# Fitting a minibinder to a DUF4228 domain-containing protein

The starting design is an 86-residue helical minibinder that lays its long first helix across its target, a DUF4228 domain-containing protein from flowering plants (Mesangiospermae).

Target sequence: MGACTSSPRSKASKGGANFIRRPLTAKVIHVDGRMQELKVSVAAKNVTSQNPDHFLCSSESMSINTWVPHVPDEEKLQLGQIYFLLPVSQFHNKPITLKDLCVLAIKASSAIGHDS

Starting binder: NSESDKEKRLNKLIIKFLLYLIYLQYVRYFEEEIEEEEDEEEREYYKRRLETAKRMLEKLKKKFEKFEAEYSDDFSELKEIMKKVL

Structure prediction before any mutation:
């Protein structure tokens, strides 16, 4: 698991005073709508260890009427990607529904829209 | 057209929406890197990445437009669901 971010960005704020530079981050959307941003590509367990009884799901992996797949503990979270941090108790025993997916998509859109 | 087929279509659309959010961030990021990068070879790399991301955004926009045109009732229903959960 050596992979990390692409080329290091050693260049800061050269574009002038009015230009807002935003780093590329992995976005972890909590079920309550909070967003945690990770500036470094860390293993999924770094997030789940701080959030007991929760698991991570990649936004691209969700499929209605299937069980939500977990991001493996050792998998590095990709900068620029969207992940959901979901309580095990809420998603453990049921397939994801269209309404669940809509709720999660809205929370992601709101969190990212507010941050931009 | 069964309820299952509609749900499958809407699932795919929602996933494409999440991809669209991802590629918007990539475009912003690469545009900033191109402006700040002094090394010509690295700047050209970022330009190629930017063009790929822009093509993906345009492809996704066309898929949303096609979906709205072809499945307008489904699209309207999805918008109402999303309004209600806001």
């Amino acid at each position: 698991m050596g992979a990390c971010t692409s080329s290091p960005r050693s260049k800061a704020s050269k574009g002038g005073a009015n230009f807002i530079r935003r780093p590329l981050t992995a976005k972890v959307i909590h079920v309550d709508g909070r967003m945690q941003e990770l500036k470094v590509s860390v293993a999924a367990k770094n997030v789940t260890s701080q959030n007991p009884d929760h698991f991570l799901c990649s936004s691209e992996s969700m499929s209605i009427n299937t069980w939500v797949p977990h991001v493996p503990d050792e998998e590095k979270l990709q900068l620029g990607q969207i992940y959901f941090l979901l309580p095990v108790s809420q998603f453990h025993n049921k397939p994801i529904t269209l309404k669940d997916l809509c709720v999660l998509a809205i929370k992601a859109s709101s969190a990212i829209g507010h941050d931009s | 057209n069964s309820e299952s087929d509609k749900e499958k279509r809407l699932n795919k659309l929602i996933i494409k929406f999440l991809l669209y959010l991802i590629y918007l961030q990539y475009v912003r990021y690469f545009e900033e890197e191109i402006e700040e990068e002094e090394d010509e070879e690295e700047r050209e790399y970022y330009k190629r990445r930017l063009e790929t991301a822009k093509r993906m955004l345009e492809k996704l926009k066309k898929k949303f437009e096609k979906f709205e045109a072809e499945y307008s009732d489904d699209f309207s229903e999805l918008k109402e669901i999303m309004k209600k959960v806001l």

On the binder's first helix, Leu10, Ile14, Leu18 and Leu21 meet a largely nonpolar target surface that includes Leu98, Leu101, Phe84 and Ile82. Farther along, binder Tyr26 and Tyr29 rest on target Leu24, while the third helix covers target Cys102, Val103 and Ile106.

All structures and binding outcomes here are computer predictions, not measurements. Each round makes mutations in the binder and compares the result with the best design so far.

## Round 1

Is N11Y/I14Y/I22Y/E35V a help, a hindrance, or neither for binding? A large hindrance, by prediction, so it is dropped.

In the starting binder, Asn11 hydrogen-bonds to the backbone of target Ile64, while Ile14 and Ile22 touch target Leu101 and Ile82. Binder Glu35 has no steady partner. The variant cannot be placed reliably, perhaps because the bulky tyrosines crowd the binding face.

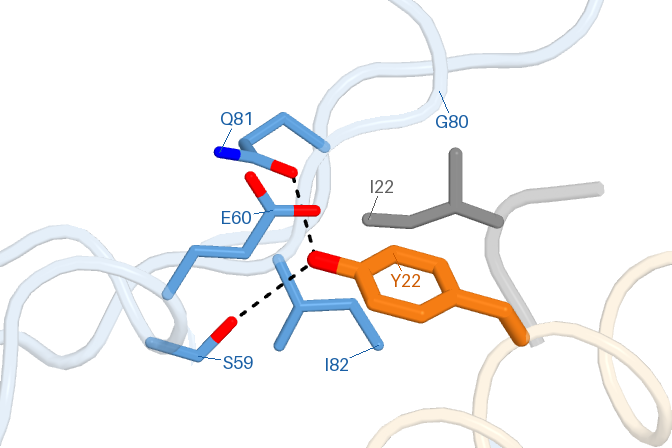
I22Y near target Ser59, Glu60 and Ile82, with the old side chain gray, the new one orange and target residues blue. Dashes in these pictures mark polar contacts in a single prediction; the text counts only contacts that most of the models share.

## Round 2

Does L21W/E32D/E42D/I81K strengthen the binder's hold? No, predicted binding gets much weaker.

Binder Leu21 originally nestles among target Ile82, Ala108, Ser109 and Ile112. Binder Glu32 bonds to the backbone of target Arg22, and binder Ile81 touches target Cys102. No dependable pose remains. A large indole or a charged lysine may fit these mostly nonpolar sites poorly, though neither is tested alone.

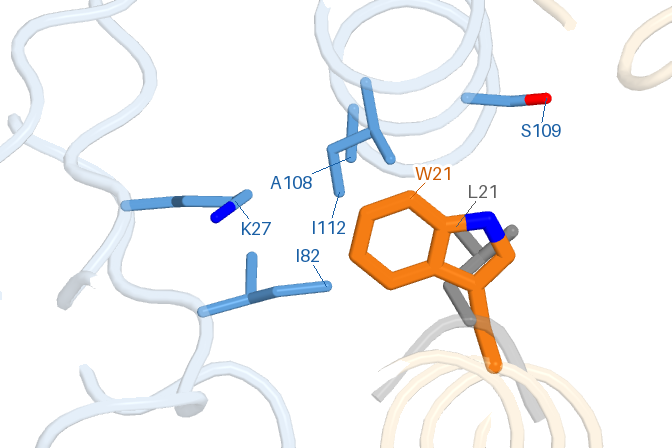
L21W, overlaid on the earlier pose, near target Ile82, Ala108 and Ile112.

## Round 3

Does E42L/K84R cost us anything in binding? No cost; predicted binding holds, but without a gain the starting design stays.

Neither position touches the target steadily, before or after, which may explain the indifference. The binder shifts, parting its Leu21 from target Ile112 but also moving its Arg28 away from the like charge of target Arg22.

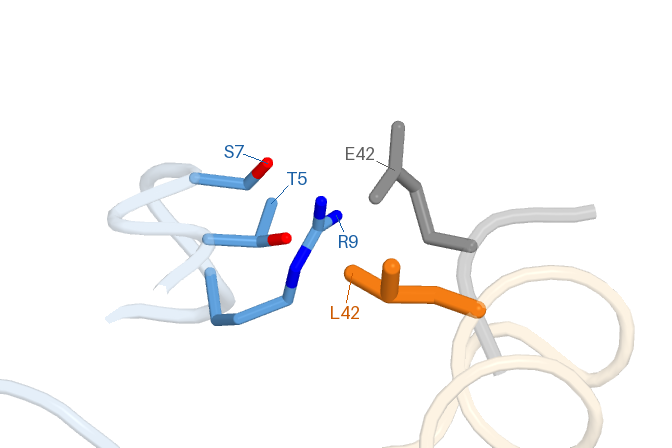
E42L with target Thr5, Ser7 and Arg9.

## Round 4

Does binding get worse or better with L10I/Y26F? Much worse, the model predicts.

Binder Leu10 starts against target Leu98, and binder Tyr26 against target Leu24 and Gly80. Isoleucine branches closer to the backbone, and phenylalanine lacks tyrosine's hydroxyl. These look like modest changes, yet the variant has no reliable placement, and the contacts do not reveal why.

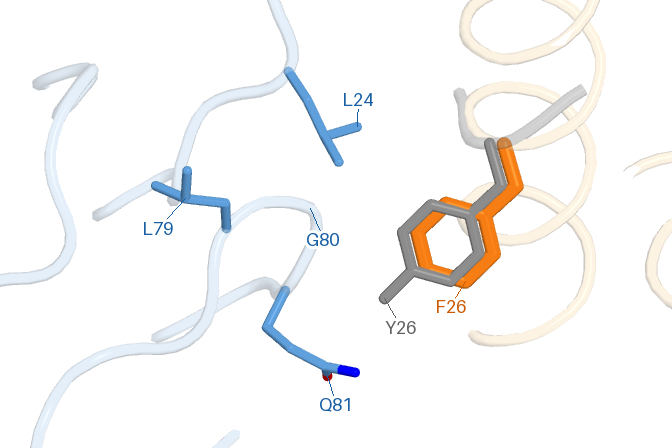
Y26F, overlaid on the earlier pose, near target Leu24 and Gly80.

## Round 5

Would Y29F/E37Y be a step backward? Yes, modelled binding worsens sharply.

Beforehand, binder Tyr29 leans on target Leu24, and binder Glu37 forms a salt bridge with target Lys11. Afterward, the complex is too uncertain to read. Losing the hydroxyl, the charge or both could be responsible.

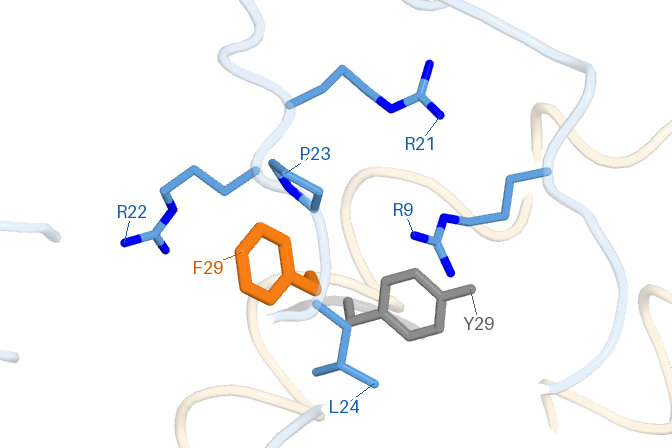
Y29F, overlaid on the earlier pose, near target Arg22, Pro23 and Leu24.

## Round 6

Would you expect F17L/L18I to help the binder engage? No, it is expected to hinder engagement severely.

Binder Phe17 normally covers target Ser109, while binder Leu18 reaches target Ser59, Phe84 and Ala105. No convincing pose emerges. A smaller side chain at 17 and earlier branching at 18 may spoil the fit even though both remain hydrophobic.

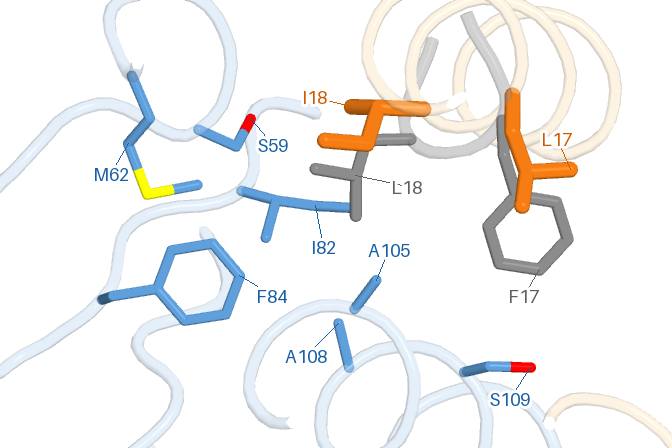
F17L/L18I, overlaid on the earlier pose, near target Phe84, Ala105 and Ser109.

## Round 7

What is your verdict on Y26F/E38D/L78Y/I81V: help, hindrance, or neither? A large predicted hindrance, so the starting design still stands.

Binder Ile81 rests on target Cys102, which binder Leu78 only grazes, and binder Glu38 has no steady contact. The mutated binder cannot be positioned with confidence. Y26F now appears in two losses, suggesting that a polar group matters near target Gly80, although other mutations accompany it both times.

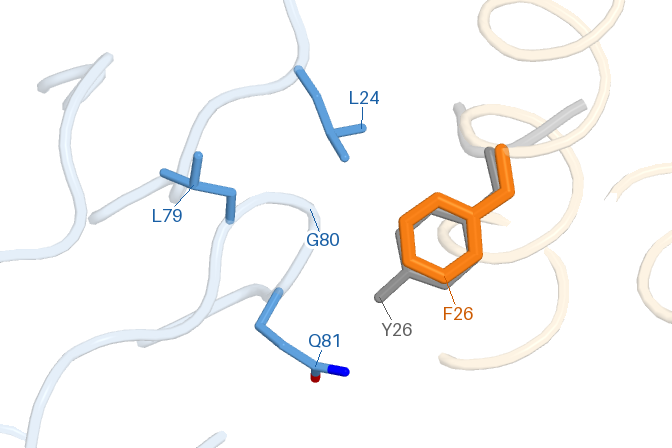
Y26F, overlaid on the earlier pose, beside target Leu24, Leu79, Gly80 and Gln81.

## Round 8

Does N11Q/I14V/I22N/Y26H strengthen how the binder holds on? Yes, it strengthens predicted binding, and this becomes the best design so far.

Binder Asn11 bonds to the backbone of target Ile64; the longer Gln11 bonds instead to that of target Ile96 and lies against Ile64, Leu98 and Leu101. Binder Val14 keeps target Leu101 and adds Cys102. Binder Asn22 still touches target Ile82, adding hydrogen bonds to its backbone and to target Ser59. Binder His26 retains the tyrosine's contacts and bonds to the backbone of target Gly80.

The pose also shifts, bringing binder Glu7 onto target Leu98, and binder Lys8 and Lys12 onto target Ile64. Pairing polar side chains with exposed backbone plausibly helps, but no single mutation can take the credit.

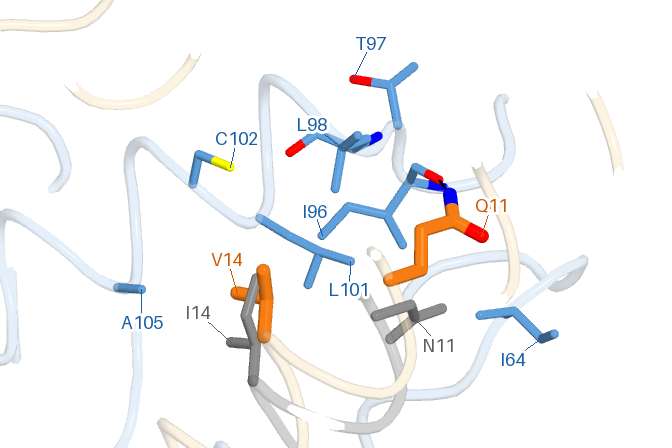
N11Q/I14V with target Ile64, Ile96, Leu98, Leu101 and Cys102.

## Round 9

Does F30Y/E42L cost us any binding? No, it gains predicted binding, and both mutations are carried forward.

Neither position has a steady partner beforehand. Now binder Tyr30 brushes target Leu24, and binder Leu42 brushes target Pro8. Binder Gln25 gains a hydrogen bond to the backbone of target Gly80, while binder Asn22 loses its bonds to target Ser59 and Ile82. Such light contacts do not clearly explain the gain, and E42L brings none when paired with K84R in round 3.

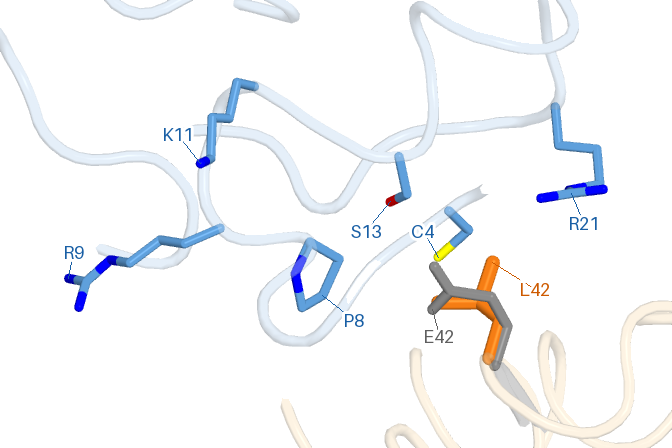
E42L with target Pro8, Arg9 and Lys11.

## Round 10

Is binding worse or better with E33K/D39Y? Far worse, according to the model, so the round 9 design stays.

Binder Glu33 grazes target Arg22, whereas Lys33 lies on target Phe19. Binder Tyr39 skims target Lys11, where the aspartate has no steady contact. The whole binder sits differently, possibly because a more positive surface suits this lysine- and arginine-rich target stretch poorly.

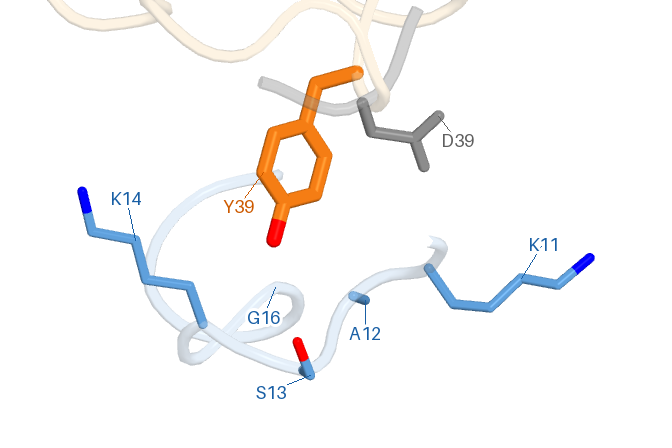
D39Y, with the old binder overlaid on the new pose, near target Lys11, Ser13 and Lys14.

## Round 11

Would L10H/E33F set this binder back? Yes, predicted binding worsens greatly.

Binder His10 still meets target Leu98, and binder Phe33 turns a glancing contact into packing against target Arg22 and Pro23. However, binder Lys8 leaves target Ile64, binder Gln11 loses its backbone bond, and binder Phe17 leaves target His114. A polar histidine may be a poor substitute for leucine against a hydrophobic partner.

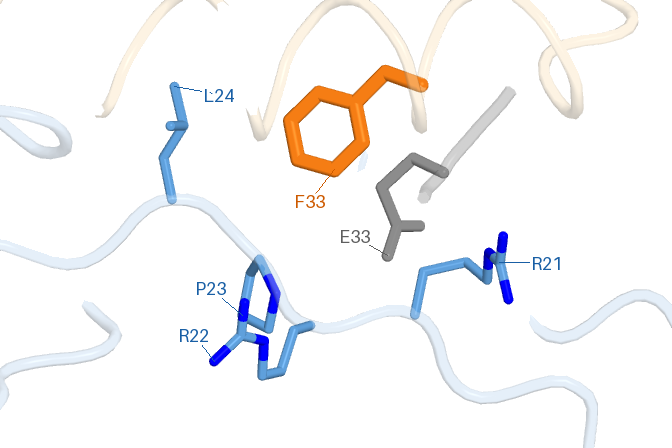
E33F with target Arg22, Pro23 and Leu24.

## Round 12

Would you expect Q11N/I15Q/L21V/Y29Q to aid engagement? No, the prediction is much poorer engagement.

Binder Asn11 returns to target Ser63 and Ile64, giving up Ile96, Leu98 and Leu101. Binder Gln15 trades isoleucine's packing against target Met62, Ser63 and Leu101 for a bond to the Met62 backbone. Binder Val21 loses target Ala108 and His114, and binder Gln29 bonds to target Thr25 and Glu37 instead of Arg22 and Leu24. Uncovering target Leu98 and Leu101 may cost more than the new hydrogen bonds repay.

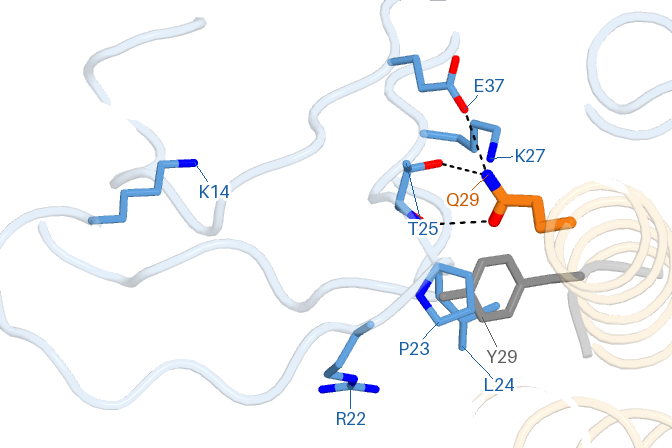
Y29Q with target Arg22, Leu24, Thr25 and Glu37.

## Round 13

Is Q11T/L21V a help, a hindrance, or neither? A major hindrance to computed binding.

Of glutamine's partners, binder Thr11 keeps only target Ile64, and binder Val21 again misses target Ala108 and His114. Binder Glu7 and Lys12 also lose their contacts. A short residue at 11 may be unable to span the gap from target Ile64 to Leu98, though both shortenings come with L21V.

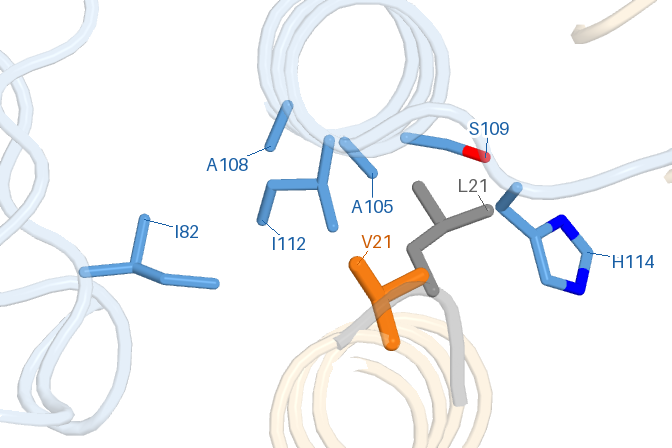
L21V with target Ala108, Ser109, Ile112 and His114.

## Round 14

Does L10I/L19Y/L42E/Y46T tighten the binder's grip? No, modelled binding gets far weaker.

Binder Ile10 keeps target Leu98, and binder Tyr19 stays on target Glu60, adding a backbone bond. Binder Glu42 loses the faint touch on target Pro8, while position 46 remains unengaged. Elsewhere, binder Gln11, Gln25 and Tyr29 lose bonds to the target backbone. L10I is a suspect because round 4 shares it, but the cause is unresolved.

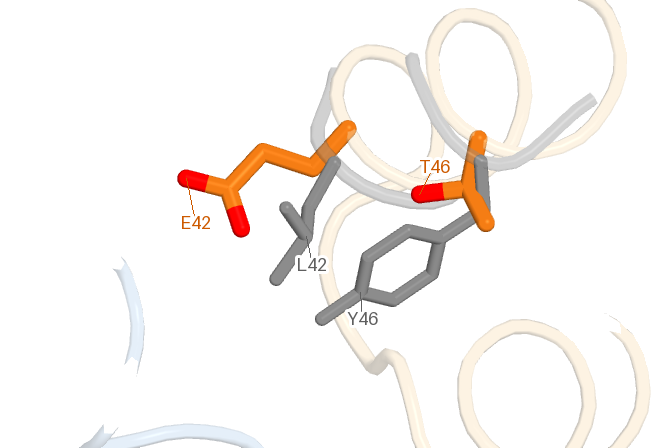
L42E/Y46T, with the old binder overlaid on the new pose and no target residue near enough to draw.

## Round 15

Does L18F/L19F come at a cost in binding? No cost; predicted binding holds, and the round 9 design is retained.

Binder Phe18 keeps leucine's partners, target Phe84 and Ala105, and adds Ser59, Met62, Leu101 and Leu104. Binder Phe19 stays on target Glu60. Meanwhile, binder Val14 loses target Cys102, and binder Leu21 loses target Ile112. The rings seem to fit, with their added packing perhaps offset nearby.

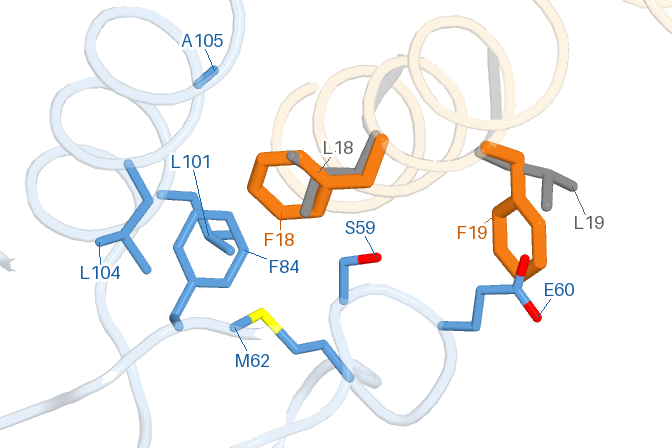
L18F/L19F with target Glu60, Met62, Phe84 and Leu104.

## Round 16

Does binding get worse or better with L21V/Y29Q/E33F/K84R? Most likely neither, by prediction, so the mutations are not kept.

Binder Val21 loses target His114 but this time keeps Ala108. Binder Gln29 moves its hydrogen bonding to target Thr25, binder Phe33 spreads over target Arg22, Pro23 and Leu24, and binder Arg84 has no steady partner.

This tolerance points toward binder positions 10, 11 and 15 in the losses of rounds 11 to 13, although compensation is possible here. Binder Gln11 also loses its bond to target Ile96, so that bond alone seems dispensable.

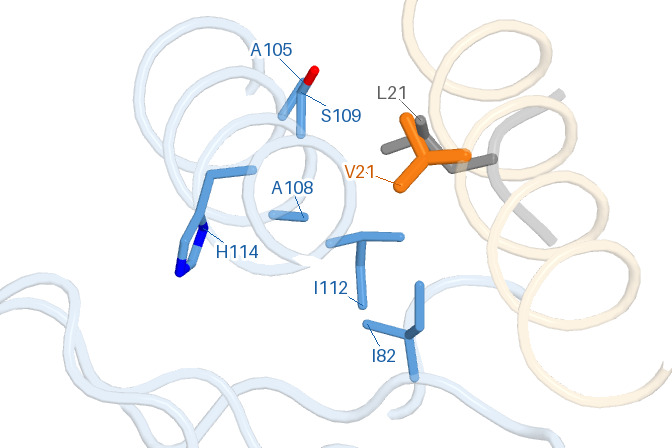
L21V with target Ile82, Ala108, Ser109 and Ile112.

## Round 17

Would V14A/L24V/R28E/Y30F be a step backward? Yes, predicted binding falls steeply.

In the best design so far, binder Val14 touches target Leu101 and Cys102, and binder Leu24 touches target His114. Binder Arg28 bonds to the backbone of target Ile112 and Gly113, and binder Tyr30 grazes target Leu24. The variant has no trustworthy pose. Smaller side chains may leave gaps, and glutamate cannot donate hydrogen bonds as arginine does.

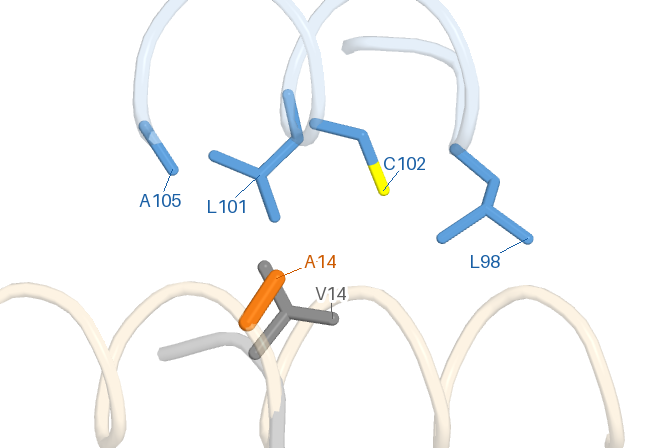
V14A with target Leu98, Leu101, Cys102 and Ala105.

## What this target wants from a binder

The best design overall comes from round 9. It carries N11Q/I14V/I22N/Y26H/F30Y/E42L and is predicted to bind far better than the start.

Final binder: NSESDKEKRLQKLVIKFLLYLNYLQHVRYYEEEIEEEEDEELREYYKRRLETAKRMLEKLKKKFEKFEAEYSDDFSELKEIMKKVL

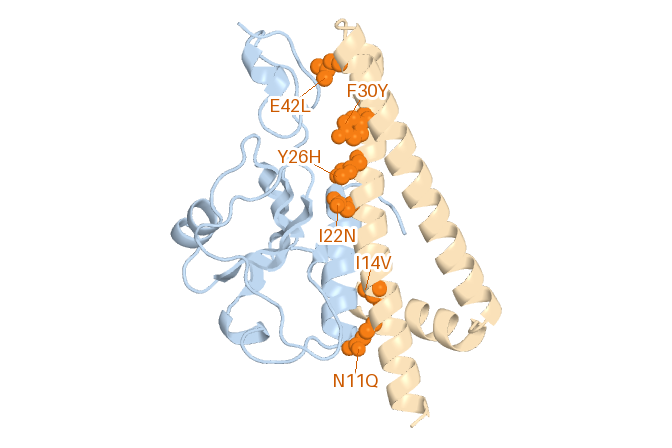
The final complex, with the target pale blue, the binder pale orange and side chains that differ from the start as orange spheres.

The predictions favor a hydrophobic stripe of binder Leu10, Val14, Ile15, Phe17, Leu18 and Leu21 along the target helix from Leu98 to Ile112. Binder Ile81, Met82, Val85 and Leu86 add nonpolar cover around target Cys102 and Ile106. Phenylalanine at 18 and valine at 21 are tolerated in some combinations.

Around that stripe, they favor polar groups that can reach the target backbone: binder Gln11 between target Ile64 and Ile96, binder Gln25 and His26 at target Gly80, binder Arg28 at target Ile112 and Gly113, and binder Tyr29 along target Arg22 to Leu24. Binder Asn22 and Glu32 pair with target Glu60 and Arg22, respectively.

They disfavor variants that replace binder Leu10, shorten Gln11, put large aromatics at 11, 14, 21 or 22, make 15 or 81 polar, or put lysine at 33. Because every round combines mutations, these warnings about single positions remain inferences.